# Fitting a minibinder to the strand edge and helices of a RelE/StbE toxin

This site asks a binder to do two kinds of chemistry at once. An exposed strand edge offers backbone hydrogen bonds, while the adjoining helices present nonpolar side chains interspersed with charges of both signs. Covering the nonpolar surface means taking some water away from those polar groups. The target is a type II toxin-antitoxin system mRNA interferase toxin of the RelE/StbE family, from Leptolyngbyaceae.

Target sequence: MAYRVEFKTEALAEIERLSPTNQERVLRKIRWLGDHFEQLTPQALTGNLSGLFKLRIGDYRSLYSFNDETELITIHRIGHRSGIYL

Starting minibinder, 92 residues: SLEAVVRNVEEARRVASEDPAMGRNFDEFVARLIEGAGLRGEELERRFEEQRRPYLPRVLEGRDTMTLREAEIYLKIHQNILAAVREVIRMQ

Structure prediction before any mutation:
């Protein structure tokens, strides 16, 4: 069964600043993440970002968390790879 | 062109009607944008940003997340209205 996806308001604001083309790419990849999550190995982050995982979307990254019991992915951040890790 | 402005506004309205909360809040959002109709250039874009900000909290009604479908609808509204605003500016 596909995992549900929700966005924190910060992530929505970050997506808004992207071009329409890149917004569509980001949303398409995030939908793909939800649809395939059971077959994926999440790529964990460390340090200040412990508890979060990364999704690569071309030059962009999404930082997310998930809950297997509720089958929910929460998108926390979206940004360019050069700056998203703080 | 004027046709592009109309297409974008009409698409935004159609998309907003797909979600009850977004549909309810869309008319006020547009009404507040229209209050700035005489603005030019960056002032008009700044007006769009000023009116967009309160729209999301009203739609969320206290939630701090949006579902994927809600996000798709919201971003499409944003894209179309911003495109319409920019087309008006280009025509000035």
């Amino acid at each position: 069964m596909a995992y549900r996806v929700e966005f924190k308001t910060e992530a929505l604001a970050e997506i808004e600043r992207l071009s329409p083309t890149n917004q569509e790419r980001v949303l398409r990849k995030i939908r793909w993440l939800g649809d395939h999550f059971e077959q994926l190995t999440p790529q964990a982050l460390t340090g200040n970002l412990s508890g979060l995982f990364k999704l690569r979307i071309g030059d962009y990254r999404s930082l997310y968390s998930f809950n297997d019991e509720t089958e929910l992915i929460t998108i926390h951040r979206i940004g360019h790879r050069s700056g998203i890790y703080l | 062109s004027l046709e592009a402005v109309v297409r974008n506004v009409e698409e935004a309205r159609r998309v907003a009607s797909e979600d009850p909360a977004m549909g309810r809040n869309f008319d006020e959002f547009v009404a507040r944008l229209i209050e700035g109709a005489g603005l030019r250039g960056e002032e008009l874009e700044r007006r769009f940003e000023e009116q967009r900000r309160p729209y999301l909290p009203r739609v969320l009604e206290g939630r701090d997340t949006m579902t994927l479908r809600e996000a798709e609808i919201y971003l499409k509204i944003h894209q179309n209205i911003l495109a319409a605003v920019r087309e008006v500016i280009r025509m000035q």

All structures and binding outcomes here are computed predictions, with nothing measured.

At the start, the binder's Asp64, Met66 and Leu68 make backbone hydrogen bonds with the target's Thr9, Phe7 and Val5, respectively. Binder helix 4 lies across the target's helices, and helix 3 contributes Arg52 and Leu56. Salt bridges join binder Arg52, Asp64 and Glu72 to target Glu16, Lys8 and Arg31, in that order. Each step modifies the baseline, meaning the best design so far.

## Step 1: Ala37→Leu

If Ala37→Leu is tested, it should come out level with the baseline. This binder loop position has no lasting contact with the target as either residue, so the extra hydrocarbon covers nothing there. Ala37 stays.

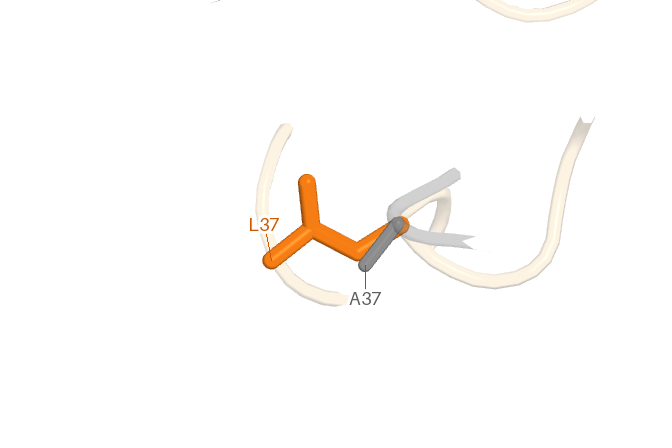
Ala37→Leu, with the old side chain gray and the new one orange; target residues, blue in the close-ups, are too distant to appear here. Dashes in these pictures mark polar contacts in a single prediction; only those that persist from model to model count as bonds in the text.

## Step 2: Leu60→Glu and Glu72→Asp

With Leu60→Glu and Glu72→Asp, the binder's predicted hold is looser. In helix 3, position 60 loses a glancing contact with target Thr9. In helix 4, aspartate keeps the charge but is a methylene shorter, and it gives up the salt bridge to target Arg31, only grazing Leu27. Either change could be responsible, and both are dropped.

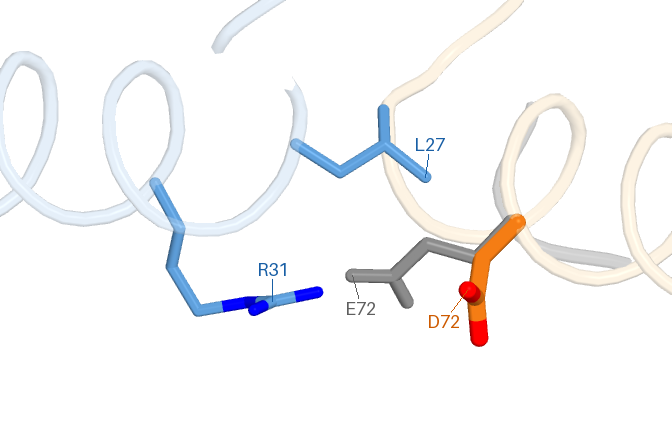
Glu72→Asp beside target Leu27 and Arg31.

## Step 3: Asp64→Phe and Met66→Tyr

For Asp64→Phe with Met66→Tyr, modelled affinity shows a large decline from the baseline. Both positions keep their backbone hydrogen bonds, but Phe64 cannot replace the loop's salt bridge to target Lys8. On the binder strand, Tyr66 still rests against target Leu12 and also reaches Thr9. The missing charge pair may be costly, or a rigid ring may fit less well than flexible methionine. Neither is kept.

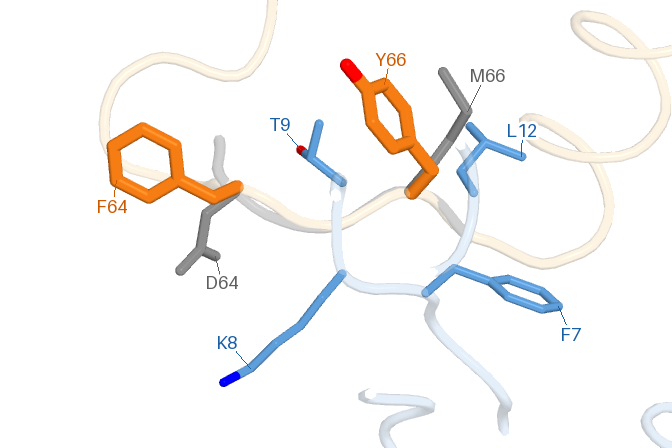
Met66→Tyr and Asp64→Phe with target Phe7, Lys8, Thr9 and Leu12.

## Step 4: Val5→Ile

Taken on its own, the binder's Val5→Ile appears neutral for predicted binding. It adds one carbon in helix 1, where neither side chain engages the target. The baseline stands.

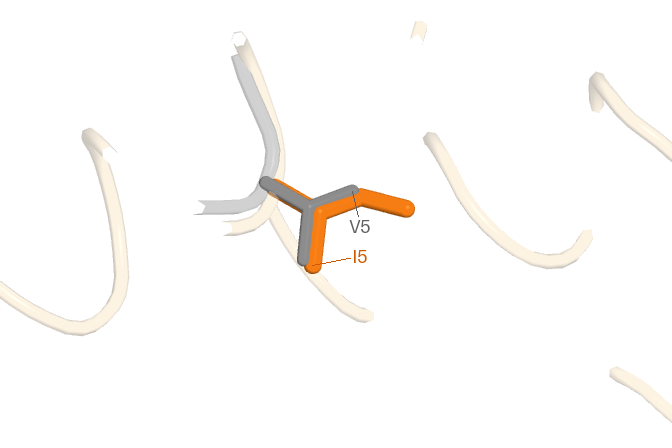
The binder's Val5→Ile, with no target residue near enough to draw.

## Step 5: Met66→Lys and Lys76→Asn

Computed affinity following Met66→Lys and Lys76→Asn turns out far lower. Lys66 preserves the backbone bond to target Phe7 and the contact with Leu12, but binder Asp64 loses its salt bridge to target Lys8. A charge beside a nonpolar leucine plausibly carries a desolvation cost. However, Asn76 in helix 4 also gives up a faint contact with target Glu24, so the blame cannot be assigned. Both are discarded.

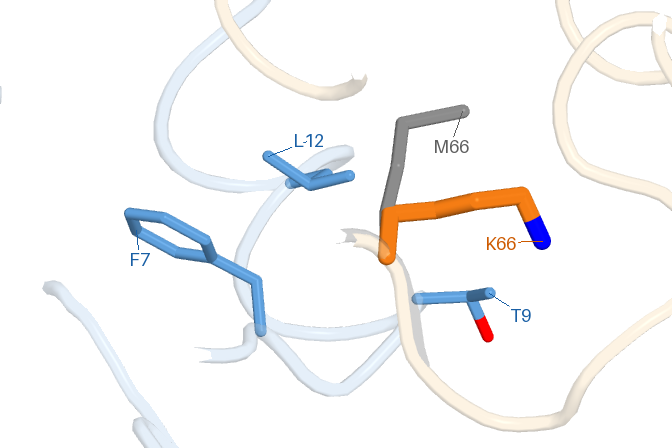
Met66→Lys near target Phe7, Thr9 and Leu12.

## Step 6: Leu56→Trp and Gln79→Arg

A design with Leu56→Trp and Gln79→Arg should come out behind the baseline. Leu56 sits against target Leu12, whereas the bulkier tryptophan finds no stable contact. Arg79, in helix 4, stays on target Pro20 but trades a hydrogen bond with Gln23 for a salt bridge with Glu24. That new bridge is not enough to carry the pair, which is set aside.

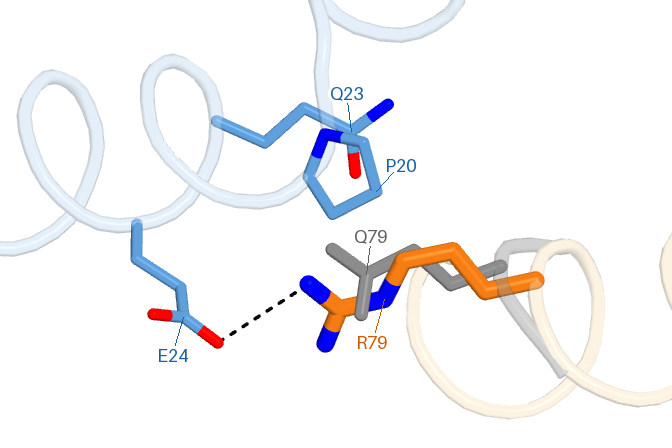
Gln79→Arg with target Pro20, Gln23 and Glu24.

## Step 7: His78→Arg

His78→Arg leaves the predicted hold neither tighter nor looser. From helix 4, arginine lies against target Glu16 as histidine does and adds a salt bridge, while binder Arg52 stops packing against that glutamate. The two arginines may be competing for one partner, with little net gain. His78 remains.

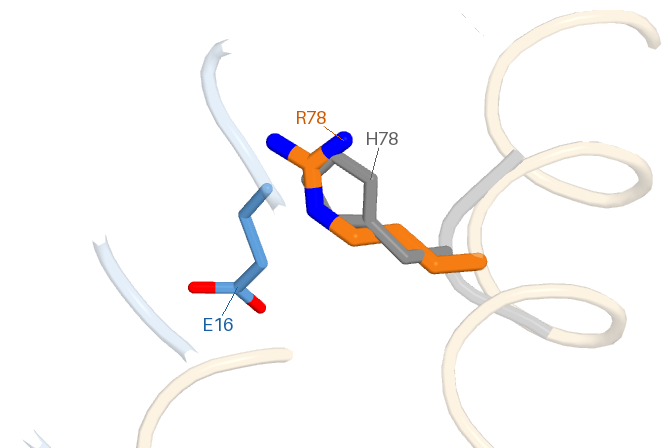
His78→Arg next to target Glu16.

## Step 8: Leu56→Asn

Leu56→Asn brings a decline from the baseline in expected affinity. The small amide loses leucine's contact with target Leu12, and binder Arg52 again stops packing against target Glu16. Binder Arg58 picks up packing and a hydrogen bond at target Thr9, apparently without making up for the lost nonpolar contact. Leu56 is retained.

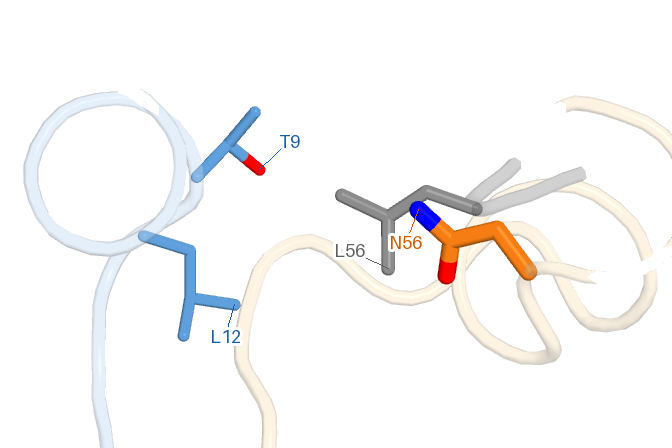
Leu56→Asn with target Thr9 and Leu12.

## Step 9: Glu18→Arg and Glu61→Gly

Taken together, Glu18→Arg and Glu61→Gly appear binding-neutral in the model. These positions, in helix 1 and a loop, make no persistent target contact before or after. Making the binder more positive in this way seems to offer nothing, and the baseline is unchanged.

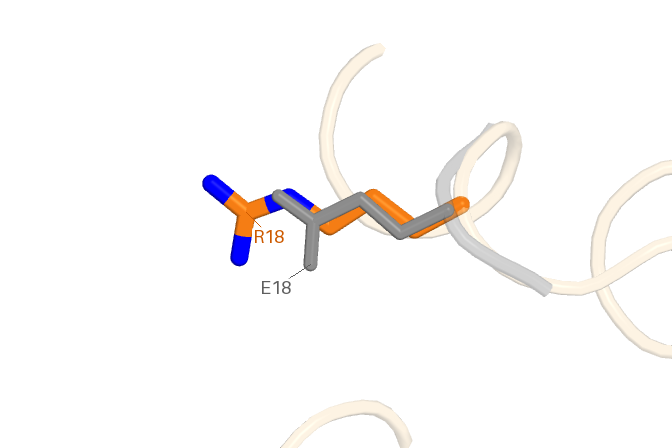
Glu18→Arg, with no target residue within drawing distance.

## Step 10: Tyr55→Phe and Glu72→Lys

Predicted affinity after Tyr55→Phe and Glu72→Lys turns out higher, and the pair enters the baseline. The contacts do not explain this. Position 55 in helix 3 has no regular target partner with or without its hydroxyl, and Lys72 replaces a salt bridge to target Arg31 with a nearby like charge. Phenylalanine might improve the binder's internal packing, but neither change is isolated. The original bridge is at least dispensable in this combination.

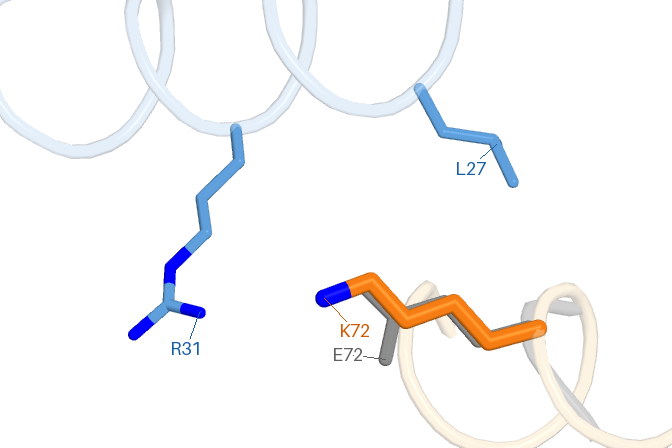
Glu72→Lys beside target Leu27 and Arg31.

## Step 11: Asp64→Glu and Leu68→Thr

If Asp64→Glu and Leu68→Thr are tested, they should fall behind the baseline. The longer acid loses the salt bridge to target Lys8 and merely brushes the strand. Thr68, at the start of helix 4, keeps the backbone bond to target Val5 and contact with Phe7, but no longer reaches Arg31. A short, polar side chain probably covers this patch less well, though both changes remove contacts. Neither goes forward.

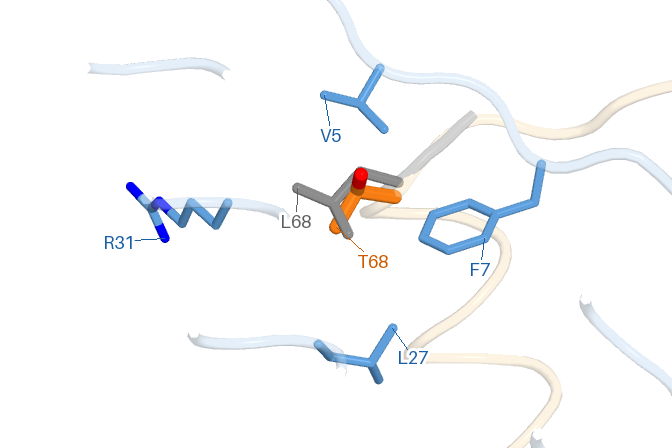
Leu68→Thr among target Val5, Phe7, Leu27 and Arg31.

## Step 12: Arg52→Asn and Leu56→Gln

Arg52→Asn with Leu56→Gln loosens the modelled hold. Asn52 hardly reaches target Glu16, giving up both arginine's packing and its salt bridge. Gln56 loses the contacts that leucine makes in this baseline with target Thr9 and Leu12. Helix 3 thus lets go at both positions, and the pair is dropped.

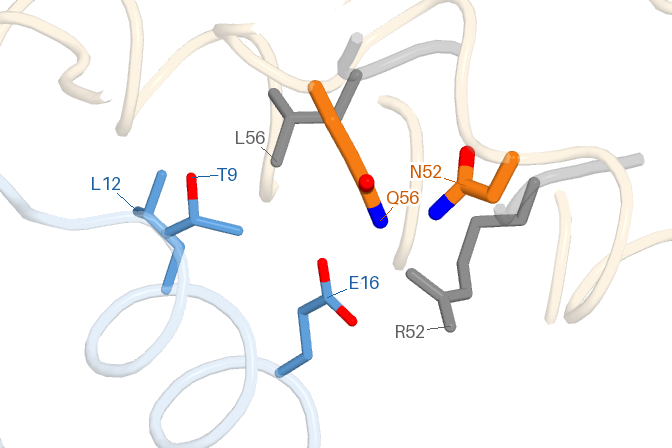
Leu56→Gln and Arg52→Asn with target Thr9, Leu12 and Glu16.

## Step 13: Leu68→Lys and Gln79→Met

For Leu68→Lys and Gln79→Met, computed affinity shows a steep decline from the baseline. Lys68 retains the backbone bond to target Val5 and packing against Phe7, but puts a positive charge near Arg31, where leucine supplies hydrocarbon. Met79 stays on target Pro20 and loses the hydrogen bond to Gln23. Repulsion and a lost polar partner could both contribute. The baseline stands.

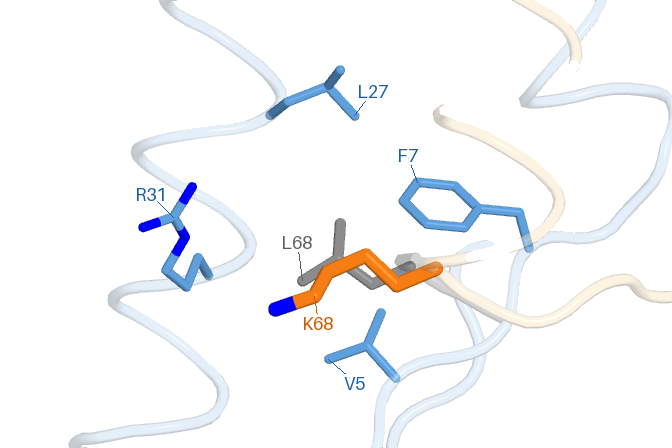
Leu68→Lys among target Val5, Phe7, Leu27 and Arg31.

## Step 14: Pro54→Val

Taken on its own, Pro54→Val is predicted to favor binding, and it joins the baseline. Neither residue has a sustained target contact, so the effect is presumably indirect. Proline lacks the amide hydrogen used in helical hydrogen bonding, and replacing it may let helix 3 settle into a more suitable shape.

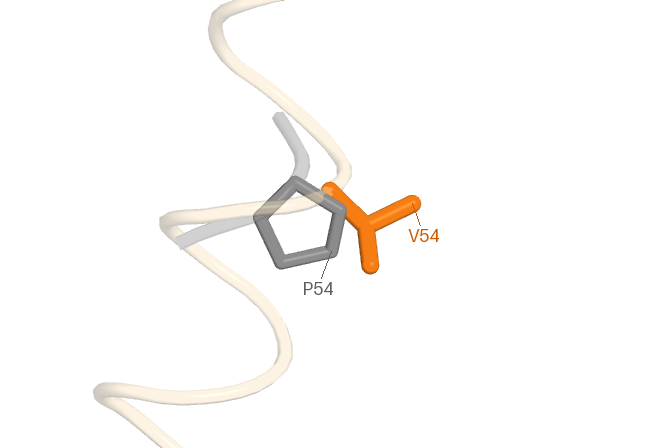
Pro54→Val, with no target residue close enough to show.

## Step 15: Leu68→Pro

Expected affinity following Leu68→Pro turns out lower. Proline touches target Val5 and Phe7, but the backbone hydrogen bond to Val5 disappears, consistent with that same missing amide hydrogen. Packing against target Arg31 goes too. Binder Lys72 is no longer close to that arginine, yet any relief seems insufficient. Leu68 stays.

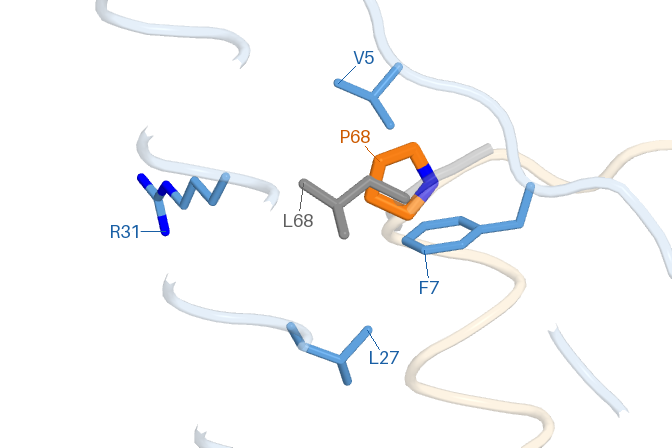
Leu68→Pro among target Val5, Phe7, Leu27 and Arg31.

## Step 16: Arg52→Phe and Leu56→Gln

The design with Arg52→Phe and Leu56→Gln should come out ahead, and it becomes the baseline. Phe52 lies against target Glu16 without a salt bridge. Leu56 has no stable target contact going into this step, whereas Gln56 meets target Thr9. Binder Tyr74 also shifts its packing from target Glu16 to Leu12.

The same glutamine accompanies a decline in step 12, which suggests that position 52 benefits from a side chain large enough to pack, even an uncharged one. But Val54 has arrived since then and Leu56 has less to lose, so the comparison does not isolate phenylalanine.

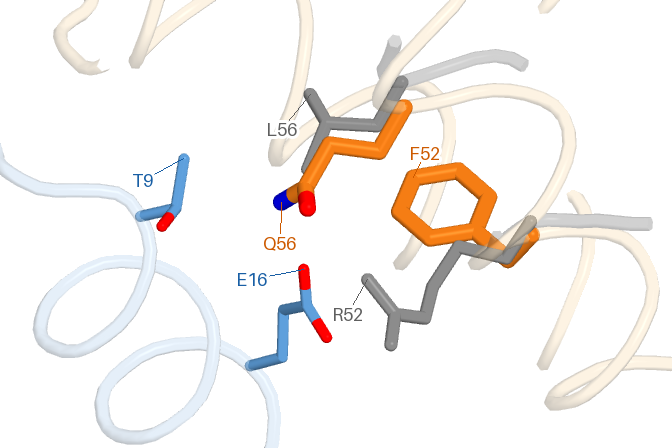
Arg52→Phe and Leu56→Gln with target Thr9 and Glu16.

## Step 17: Asp64→Glu

With Asp64→Glu alone, the predicted hold is about the same. The salt bridge to target Lys8 again gives way to light contacts along the strand, so that bridge appears expendable here. This points toward Leu68→Thr as the liability in step 11, although the baselines differ. Asp64 is retained.

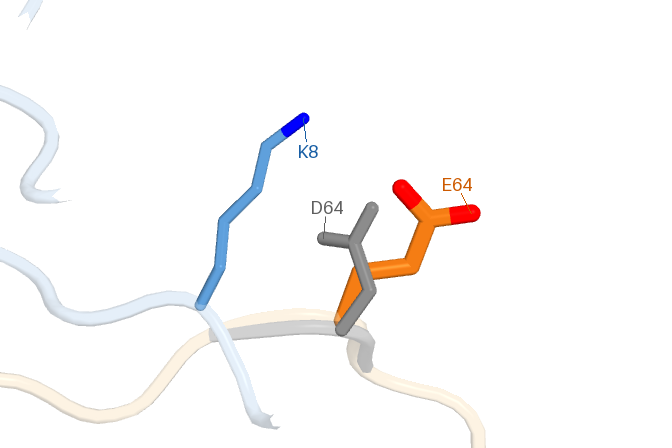
Asp64→Glu next to target Lys8.

## Step 18: Lys72→Gln

Lys72→Gln gives no real departure from the baseline in modelled affinity. Glutamine removes the like charge near target Arg31 and only skims that residue and Leu27. Any repulsion from lysine is therefore probably mild, perhaps screened by solvent. Lys72 remains.

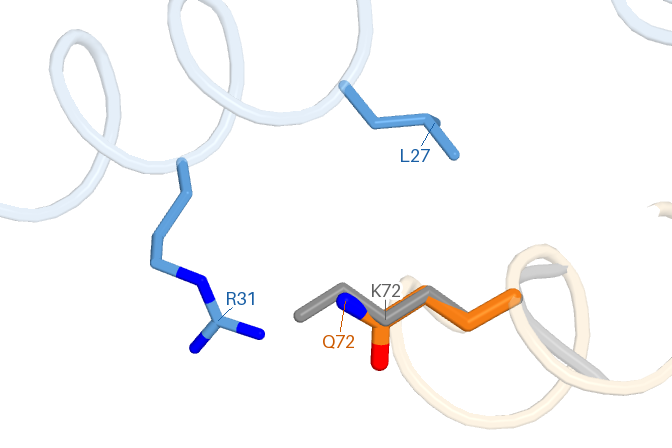
Lys72→Gln beside target Leu27 and Arg31.

## The resulting design: Arg52→Phe, Pro54→Val, Tyr55→Phe, Leu56→Gln and Glu72→Lys

The best design overall is the one from step 16. Its predicted binding is far better than that of the starting design, and its interface is modelled with confidence. Four of its five changes lie in helix 3.

Final sequence: SLEAVVRNVEEARRVASEDPAMGRNFDEFVARLIEGAGLRGEELERRFEEQFRVFQPRVLEGRDTMTLREAKIYLKIHQNILAAVREVIRMQ

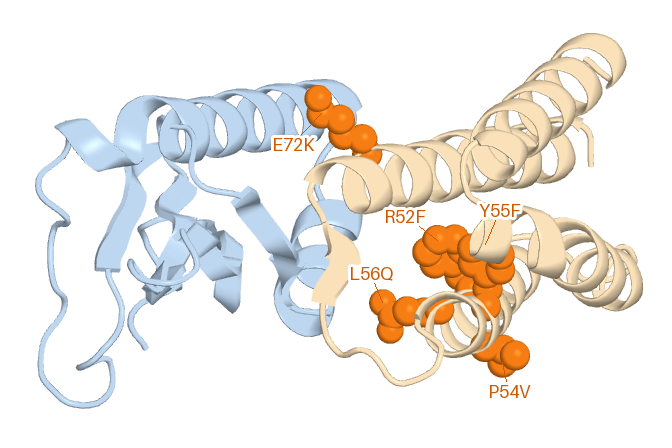
The final complex, with the target pale blue, the binder pale orange and side chains that differ from the start as orange spheres.

## What this target wants from a binder

The predictions favor backbone pairing with the target's strand edge, supported by nonpolar side chains. Binder Met66 bonds to target Phe7 and covers Leu12, while binder Leu68 bonds to target Val5 and packs against Phe7 and Arg31. Alongside them, binder Thr65 hydrogen-bonds to target Glu6, and the binder's small Ala71 fits against target Phe7.

Across the helices, binder Leu75 covers target Ile15, Glu16 and Leu27. Binder Tyr74 and His78 meet target Glu16, and binder Gln79 offers an amide to target Gln23 while resting on Pro20. Binder positions 65, 71, 74 and 75 are never varied, so their value is inferred from structure alone. In helix 3, the favored combination has valine replacing proline at 54, phenylalanines at 52 and 55, and glutamine at 56. While Leu56 still contacts target Leu12, every design replacing it fares worse.

The predictions argue against proline at binder position 68 and, less certainly because the changes come in pairs, against threonine or lysine there and lysine or tyrosine at 66. Salt bridges are a poor guide: those from binder positions 52, 64 and 72 can each be lost in a suitable context, and adding one at 78 brings no predicted gain. The favored designs preserve the strand's hydrogen bonds and the nonpolar packing around them.